Target: YtkA-like domain-containing protein from Bacteriovoracales

Target sequence: MKKLIALTIALFSLNAFSHCPNEIVLEQGELCFNYTWTNGPHLNGAHGGGHHHMMKNTGRPMASTLEVAFWKHGDSTHAPVQIEGLRIYPWMIMNNGMEHGSRPETLTYDSARGIYIVSDLYFSKMMGYWEVRFAVLAGSDFDPKSDYVQKFEVEFK

Starting minibinder: MSKLEELLKDFRYYLNFVKYVYPSPDEKYSKSESFRKEFIELAKKMGLSKKDIKKLIKIMDKEEKKFKKEVEELKKEKKK

Folding the sequences together gives this model.
Amino acid sequence: MKKLIALTIALFSLNAFSHCPNEIVLEQGELCFNYTWTNGPHLNGAHGGGHHHMMKNTGRPMASTLEVAFWKHGDSTHAPVQIEGLRIYPWMIMNNGMEHGSRPETLTYDSARGIYIVSDLYFSKMMGYWEVRFAVLAGSDFDPKSDYVQKFEVEFK
Amino acid sequence: MSKLEELLKDFRYYLNFVKYVYPSPDEKYSKSESFRKEFIELAKKMGLSKKDIKKLIKIMDKEEKKFKKEVEELKKEKKK
């Protein structure tokens, strides 16, 4: 009985916290977000030899697509929130300390579903790891190395 | 693997990324030059000797030359 009560309390606690699987703090307040890869994530450059016709896959890069939903922290309805000036971009951190972007991503909003769609995300195979970074552009200088407000590491399978 | 060999391995991977990811030759050339400059600065930051930095530059220039030939070959294939 104590274990069943504790499990029930834990399930209610998980529901409250699962409303905010990821937090992002903005000037306007704290939001929650969740994301889903609808294509990929794809890791490009399987052999790294410059032979674009050597393998069956031809070596052409594959773009990845990410869907992201935002809502106010504590809003159990998950009412969609749009963020003015939002940028969601890929960033590479190499084992040797270098950092690099990728080609320009594409960000669109699907108002029917209340979600952002990030397309044209390209991830190359390198010694290091990739992040997806979130920034809010406010008309001042933007430094992709430091001016992000949230990020997560891309996991390739 | 030495610091120099690690940098060269990463530089070769990065040229391959540039070749496949950026669509236009101008973008490929611009980005590859940017990475070359960054790798030189990284080598200095990592404390490589002046002798090793000169060696790095020499080998990177060879890799850039190979890369540019590959980009030009891709341009010729596209025009056909």

Every structure and effect described here comes from computational prediction, not from measurement.

## Variant 1: K19Y and F35L

The binder's Lys19, in helix 1, has no steady partner, while its Phe35, in helix 2, rests against target His100. Together, K19Y and F35L weaken predicted affinity relative to the starting design, our first template. The variant cannot be placed reliably. Losing a ring beside His100 may matter, but neither change is isolated.

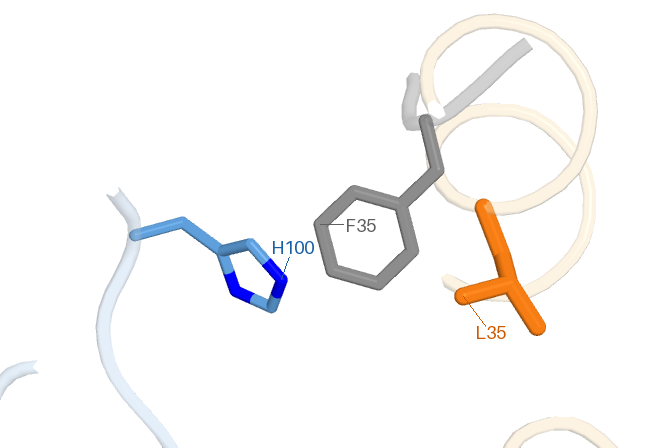
F35L beside target His100, with the old side chain gray, the new one orange and target residues blue. In every panel, a dashed line is a polar contact in that particular model; the text counts only contacts that most of the models share.

## Variant 2: Y22F

Binder Tyr22, in a loop, lies against target Arg103. With Y22F, predicted binding holds about level, and the template stays. Phenylalanine contacts Arg103 and also Ser102, so the hydroxyl appears dispensable.

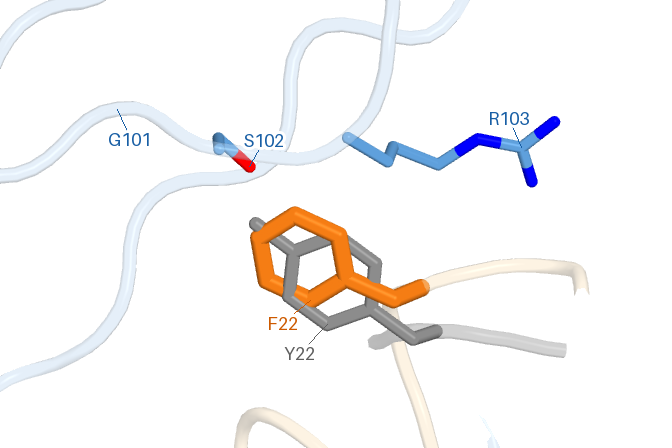
Y22F with target Gly101, Ser102 and Arg103.

## Variant 3: K9L

Lys9, in binder helix 1, contacts target Met127. Benchmarked against the template, K9L ranks far higher for predicted binding and is carried forward.

Leucine only grazes Met127, but the binder shifts. Its Asp10, Tyr13 and Phe35 gain contacts with target Met127, Met126 and Met94, respectively, while its Glu38 loses a hydrogen bond to target His100. Removing a charge beside a methionine-rich surface may let the helices settle better.

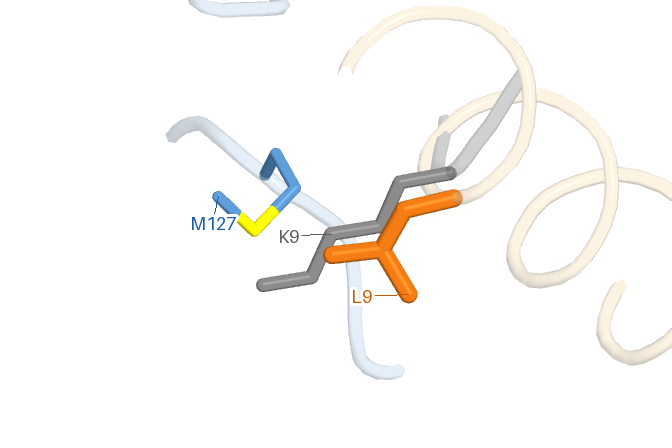
K9L beside target Met127.

## Variant 4: F17L

Phe17, in binder helix 1, touches target His100, Ser102, Ser124, Met126 and Trp130. F17L leaves predicted affinity about as it is and is not adopted. Leucine keeps only Ser124 and Met126, while binder Phe39 gains target Met94. A smaller hydrophobic side chain apparently suffices.

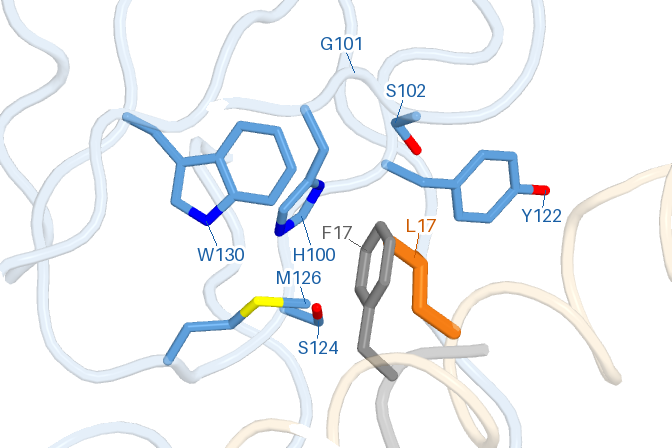
F17L among target residues including His100, Ser124, Met126 and Trp130.

## Variant 5: L9F and Y20K

In binder helix 1, Leu9 grazes target Met127, and Tyr20 lies against target Asn57 and Gly59, hydrogen-bonding to the former. With L9F and Y20K, predicted binding worsens greatly. No dependable complex emerges, so added bulk at 9 cannot be separated from the exchange of a ring for a charge at 20.

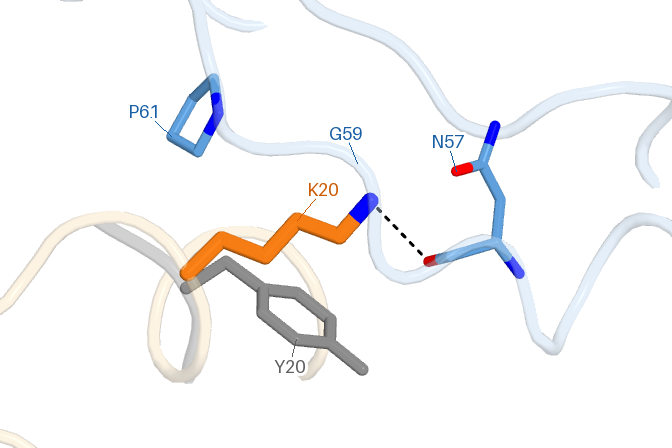
Y20K near target Asn57, Gly59 and Pro61.

## Variant 6: Y22H

Binder Tyr22 now touches both Ser102 and Arg103 of the target. Against the template, Y22H ranks lower for predicted binding. Histidine keeps both partners, but the binder shifts and its Phe17 loses Ser102. Since phenylalanine is tolerated, this site may prefer a larger, less polar ring.

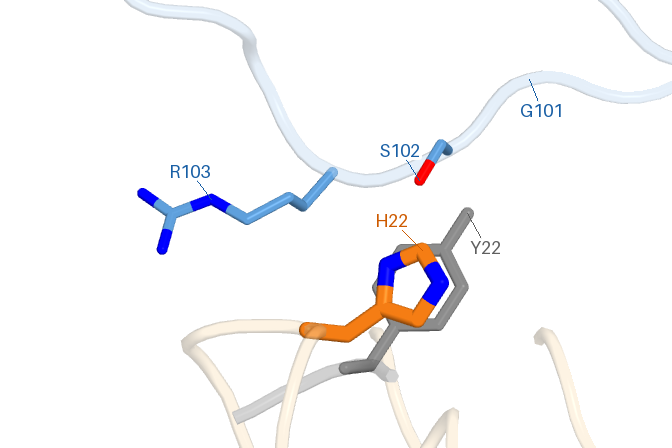
Y22H with target Gly101, Ser102 and Arg103.

## Variant 7: F39L

Phe39, in binder helix 2, contacts target Met98. F39L greatly improves predicted affinity and joins K9L in the template. Leucine still meets Met98, and binder Asp10 loses target Met127. A smaller side chain may fit more comfortably, though the contacts do not explain so large a gain.

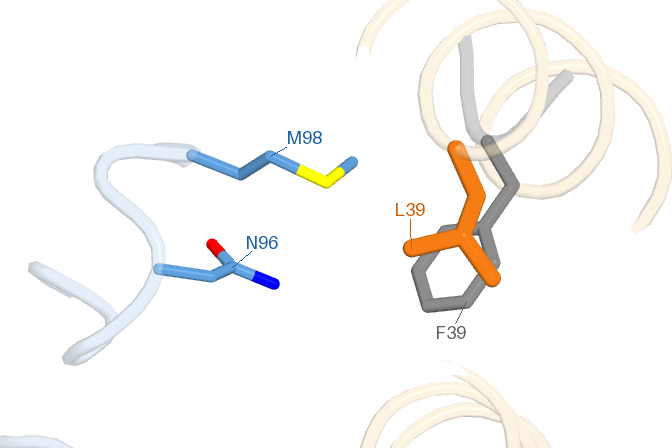
F39L near target Asn96 and Met98.

## Variant 8: L42V

Leu42, further along binder helix 2, touches target Asn96 and Met98. Predicted binding holds roughly steady with L42V, and leucine stays. Valine reaches both partners, and binder Asp10 regains target Met127. The shorter hydrophobic side chain seems adequate.

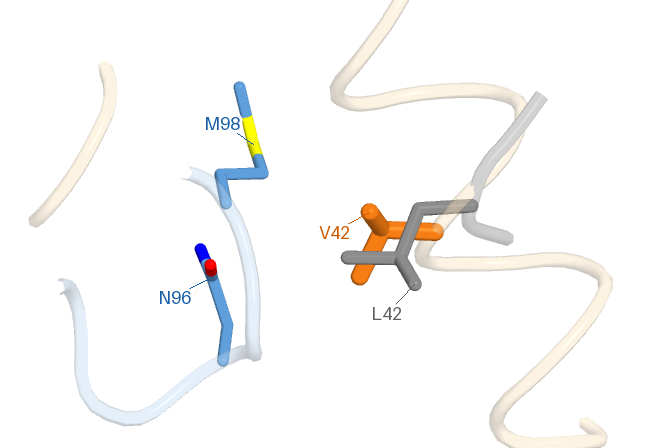
L42V beside target Asn96 and Met98.

## Variant 9: E38M

Glu38, in binder helix 2, rests against target Met98. Compared with the template, E38M ranks far lower for predicted binding.

Methionine meets target Met94 instead, and the binder moves. Its Leu9 gains target Ala46, and its Tyr13 trades target Lys125 for Gly45 and Ala46. Binder Asp10 loses both Met94 and its hydrogen bond to Asn96. A hydrophobic residue at 38 may draw the binder into a poorer position.

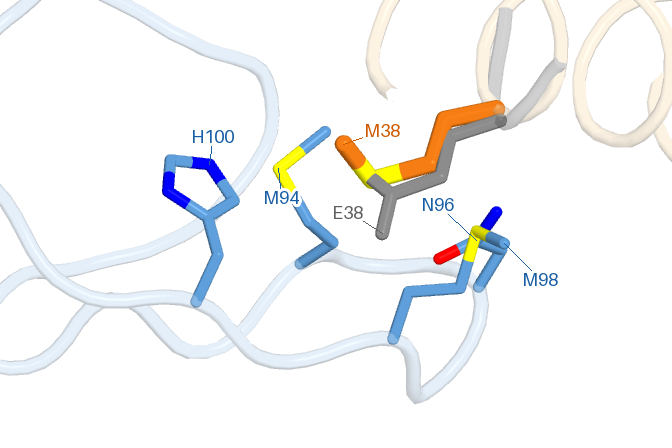
E38M with target Met94, Asn96, Met98 and His100, the old binder laid onto the new pose.

## Variant 10: P23I

The binder's loop residue Pro23 lies against target Arg103. P23I sharply weakens predicted affinity, and no reliable placement is found. Proline restricts the backbone, so it may hold the loop in a shape that suits Arg103.

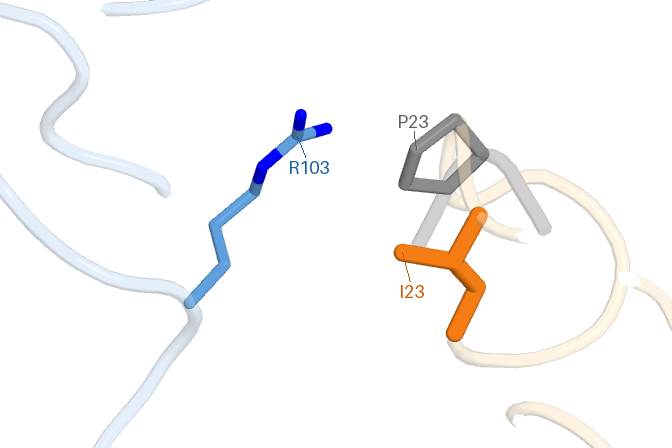
P23I beside target Arg103.

## Variant 11: D10I and Y13S

In binder helix 1, Asp10 touches target Met94 and hydrogen-bonds to Asn96, while Tyr13 covers target Lys125, Met126 and Met127. With D10I and Y13S, predicted binding worsens.

Isoleucine keeps Met94 but cannot make the hydrogen bond, and serine only brushes target Ala46 and Met126. Binder Phe17 also loses Met126, and Glu38 loses Met98. Either the missing bond or the reduced cover could be responsible.

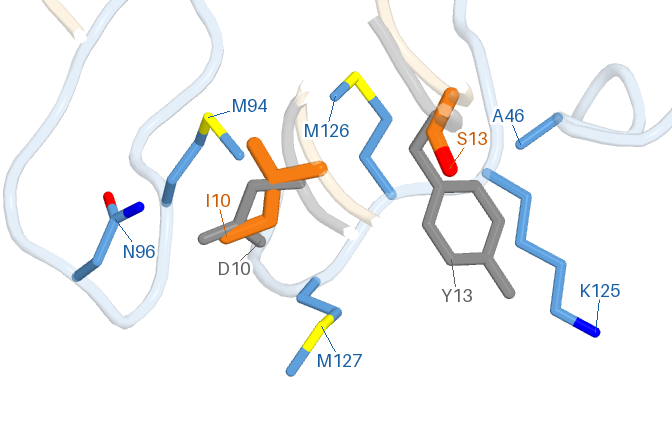
D10I and Y13S with target residues including Met94, Asn96, Met126 and Met127.

## Variant 12: F17K and Y20L

Binder Phe17 sits in its pocket by target Met126 and Trp130, and binder Tyr20 now touches target Thr58. The variant with F17K and Y20L ranks far below the template for predicted binding. Its position on the target is uncertain. Burying lysine's charge could be costly, but Y20L may also contribute.

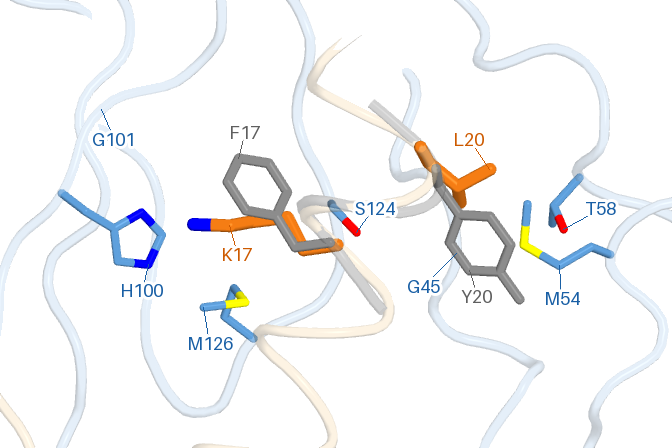
F17K and Y20L near target Thr58, His100, Ser124 and Met126, the variant laid onto the earlier design's pose.

## Variant 13: E38Y

We return to binder Glu38, beside target Met98. E38Y greatly weakens predicted affinity. Tyrosine reaches target Met94, Asn96 and Met127, and helix 1 gains and loses the same contacts as with E38M, including the bond from binder Asp10 to Asn96. Extra contacts at 38 apparently do not repay that displacement.

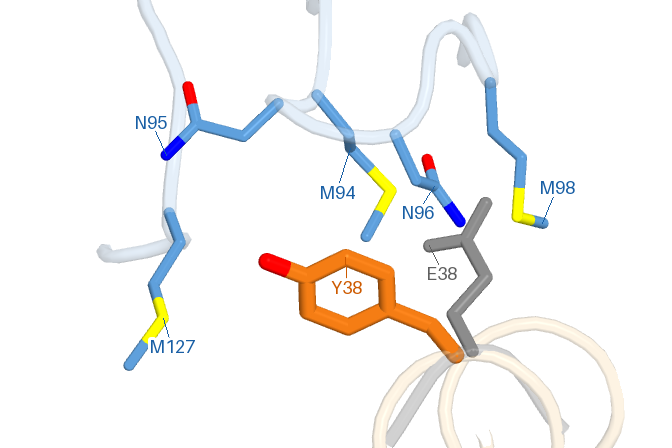
E38Y with target Met94, Asn96, Met98 and Met127, the old binder laid onto the new pose.

## Variant 14: L9F and E38S

Binder Leu9 contacts target Met127, and binder Glu38 contacts target Met98. Predicted binding worsens when L9F and E38S are combined. Phenylalanine keeps Met127, while serine scarcely reaches Met98. Serine may be too short, although L9F could share the cost.

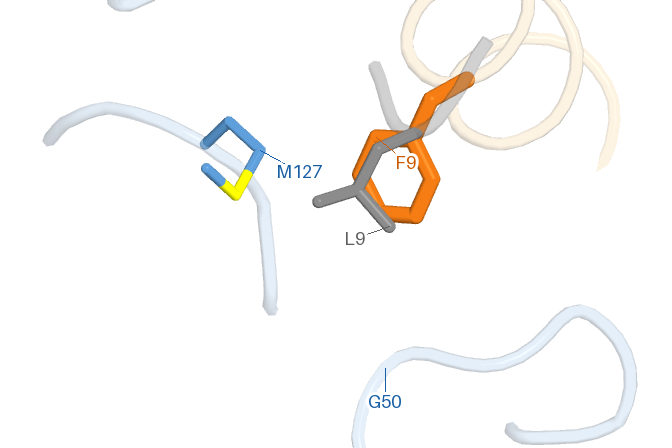
L9F near target Gly50 and Met127.

## Variant 15: Y14H

Tyr14, in binder helix 1, spans target His100 and Met126. Against the template, Y14H ranks lower for predicted binding. Histidine retains only Met126, suggesting that the larger ring is needed to lie against both.

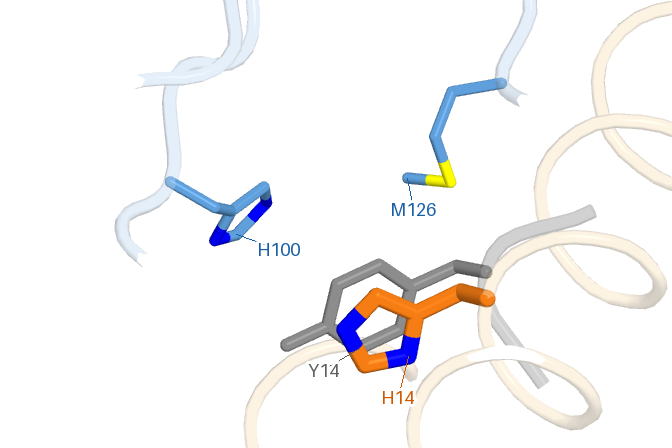
Y14H with target His100 and Met126.

## Variant 16: Y14R and E38M

Again, binder Tyr14 touches target His100 and Met126, and binder Glu38 touches target Met98. Together, Y14R and E38M greatly weaken predicted affinity.

Arginine hydrogen-bonds to His100 and keeps Met126, while methionine meets target Met94, Met98 and His100. The binder shifts: its Leu7 and Asp10 engage target Met127, Asp10 leaves Met94 and Asn96, and Phe17 loses Ser102. E38M alone is already very costly, so arginine's own effect remains unclear.

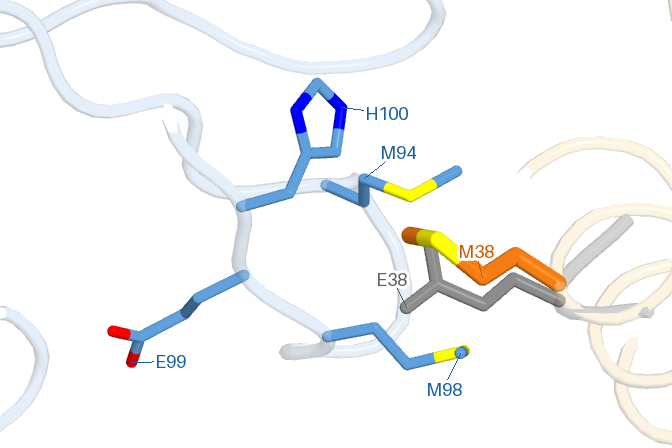
E38M with target Met94, Met98, Glu99 and His100, the old binder laid onto the new pose.

## Variant 17: Y13L and Y22F

Binder Tyr13 covers target Lys125, Met126 and Met127. Binder Tyr22 touches target Ser102 and Arg103 and hydrogen-bonds to the Ser102 backbone. With Y13L and Y22F, predicted binding improves, and both changes are kept.

Leu13 gives up Lys125 but keeps both methionines, which suit its nonpolar side chain. Phe22 keeps its partners without the hydrogen bond. Y22F alone was neutral on an earlier template, which points toward Y13L without establishing it as the cause.

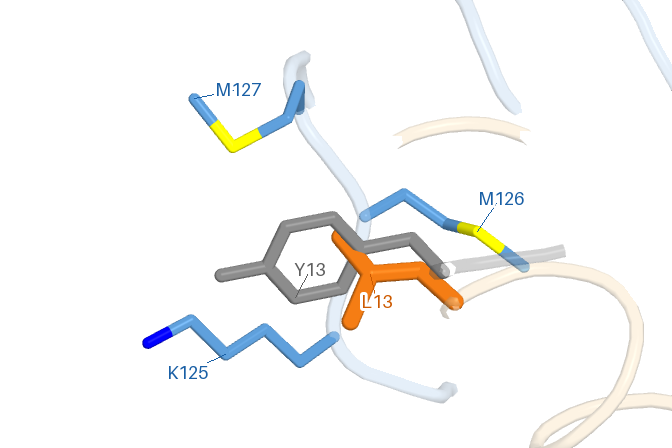
Y13L with target Lys125, Met126 and Met127.

## What the target wants

The best design carries K9L, Y13L, Y22F and F39L. Its predicted binding far exceeds that of the start, and its interface is modelled with confidence.

Final sequence: MSKLEELLLDFRLYLNFVKYVFPSPDEKYSKSESFRKELIELAKKMGLSKKDIKKLIKIMDKEEKKFKKEVEELKKEKKK

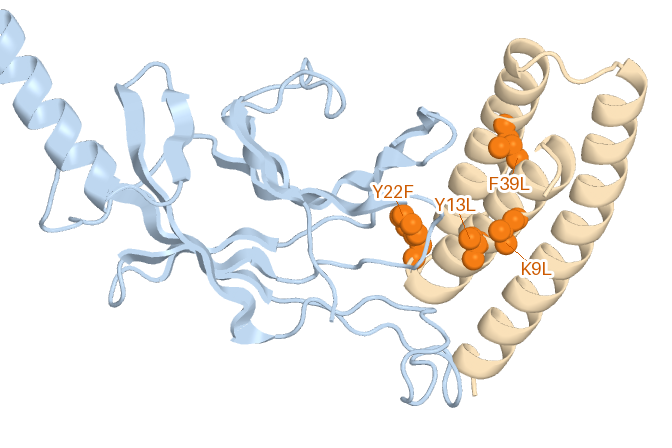
The final complex, with the target pale blue, the binder pale orange and side chains that differ from the start as orange spheres.

Along binder helix 1, the predictions favor nonpolar cover for target Met126 and Met127: leucine at 9 and 13, tyrosine at 14 reaching to His100, and phenylalanine or leucine at 17. Binder Asp10 supplies a polar anchor to target Asn96, a bond lost in several poorer variants, though never tested alone.

Around target Arg103, they favor tyrosine or phenylalanine at binder position 22 and proline at 23, alongside Val21, whose backbone hydrogen-bonds to the arginine. In helix 2, binder Phe35 covers target Met94, Met98 and His100, glutamate is preferred at 38, leucine outdoes phenylalanine at 39, and leucine or valine serves at 42.

The predictions argue against lysine at 9, histidine at 14 or 22, isoleucine at 23, and methionine or tyrosine at 38. Added hydrophobic contact is not enough in itself: it appears unhelpful when it pulls the rest of the binder out of place.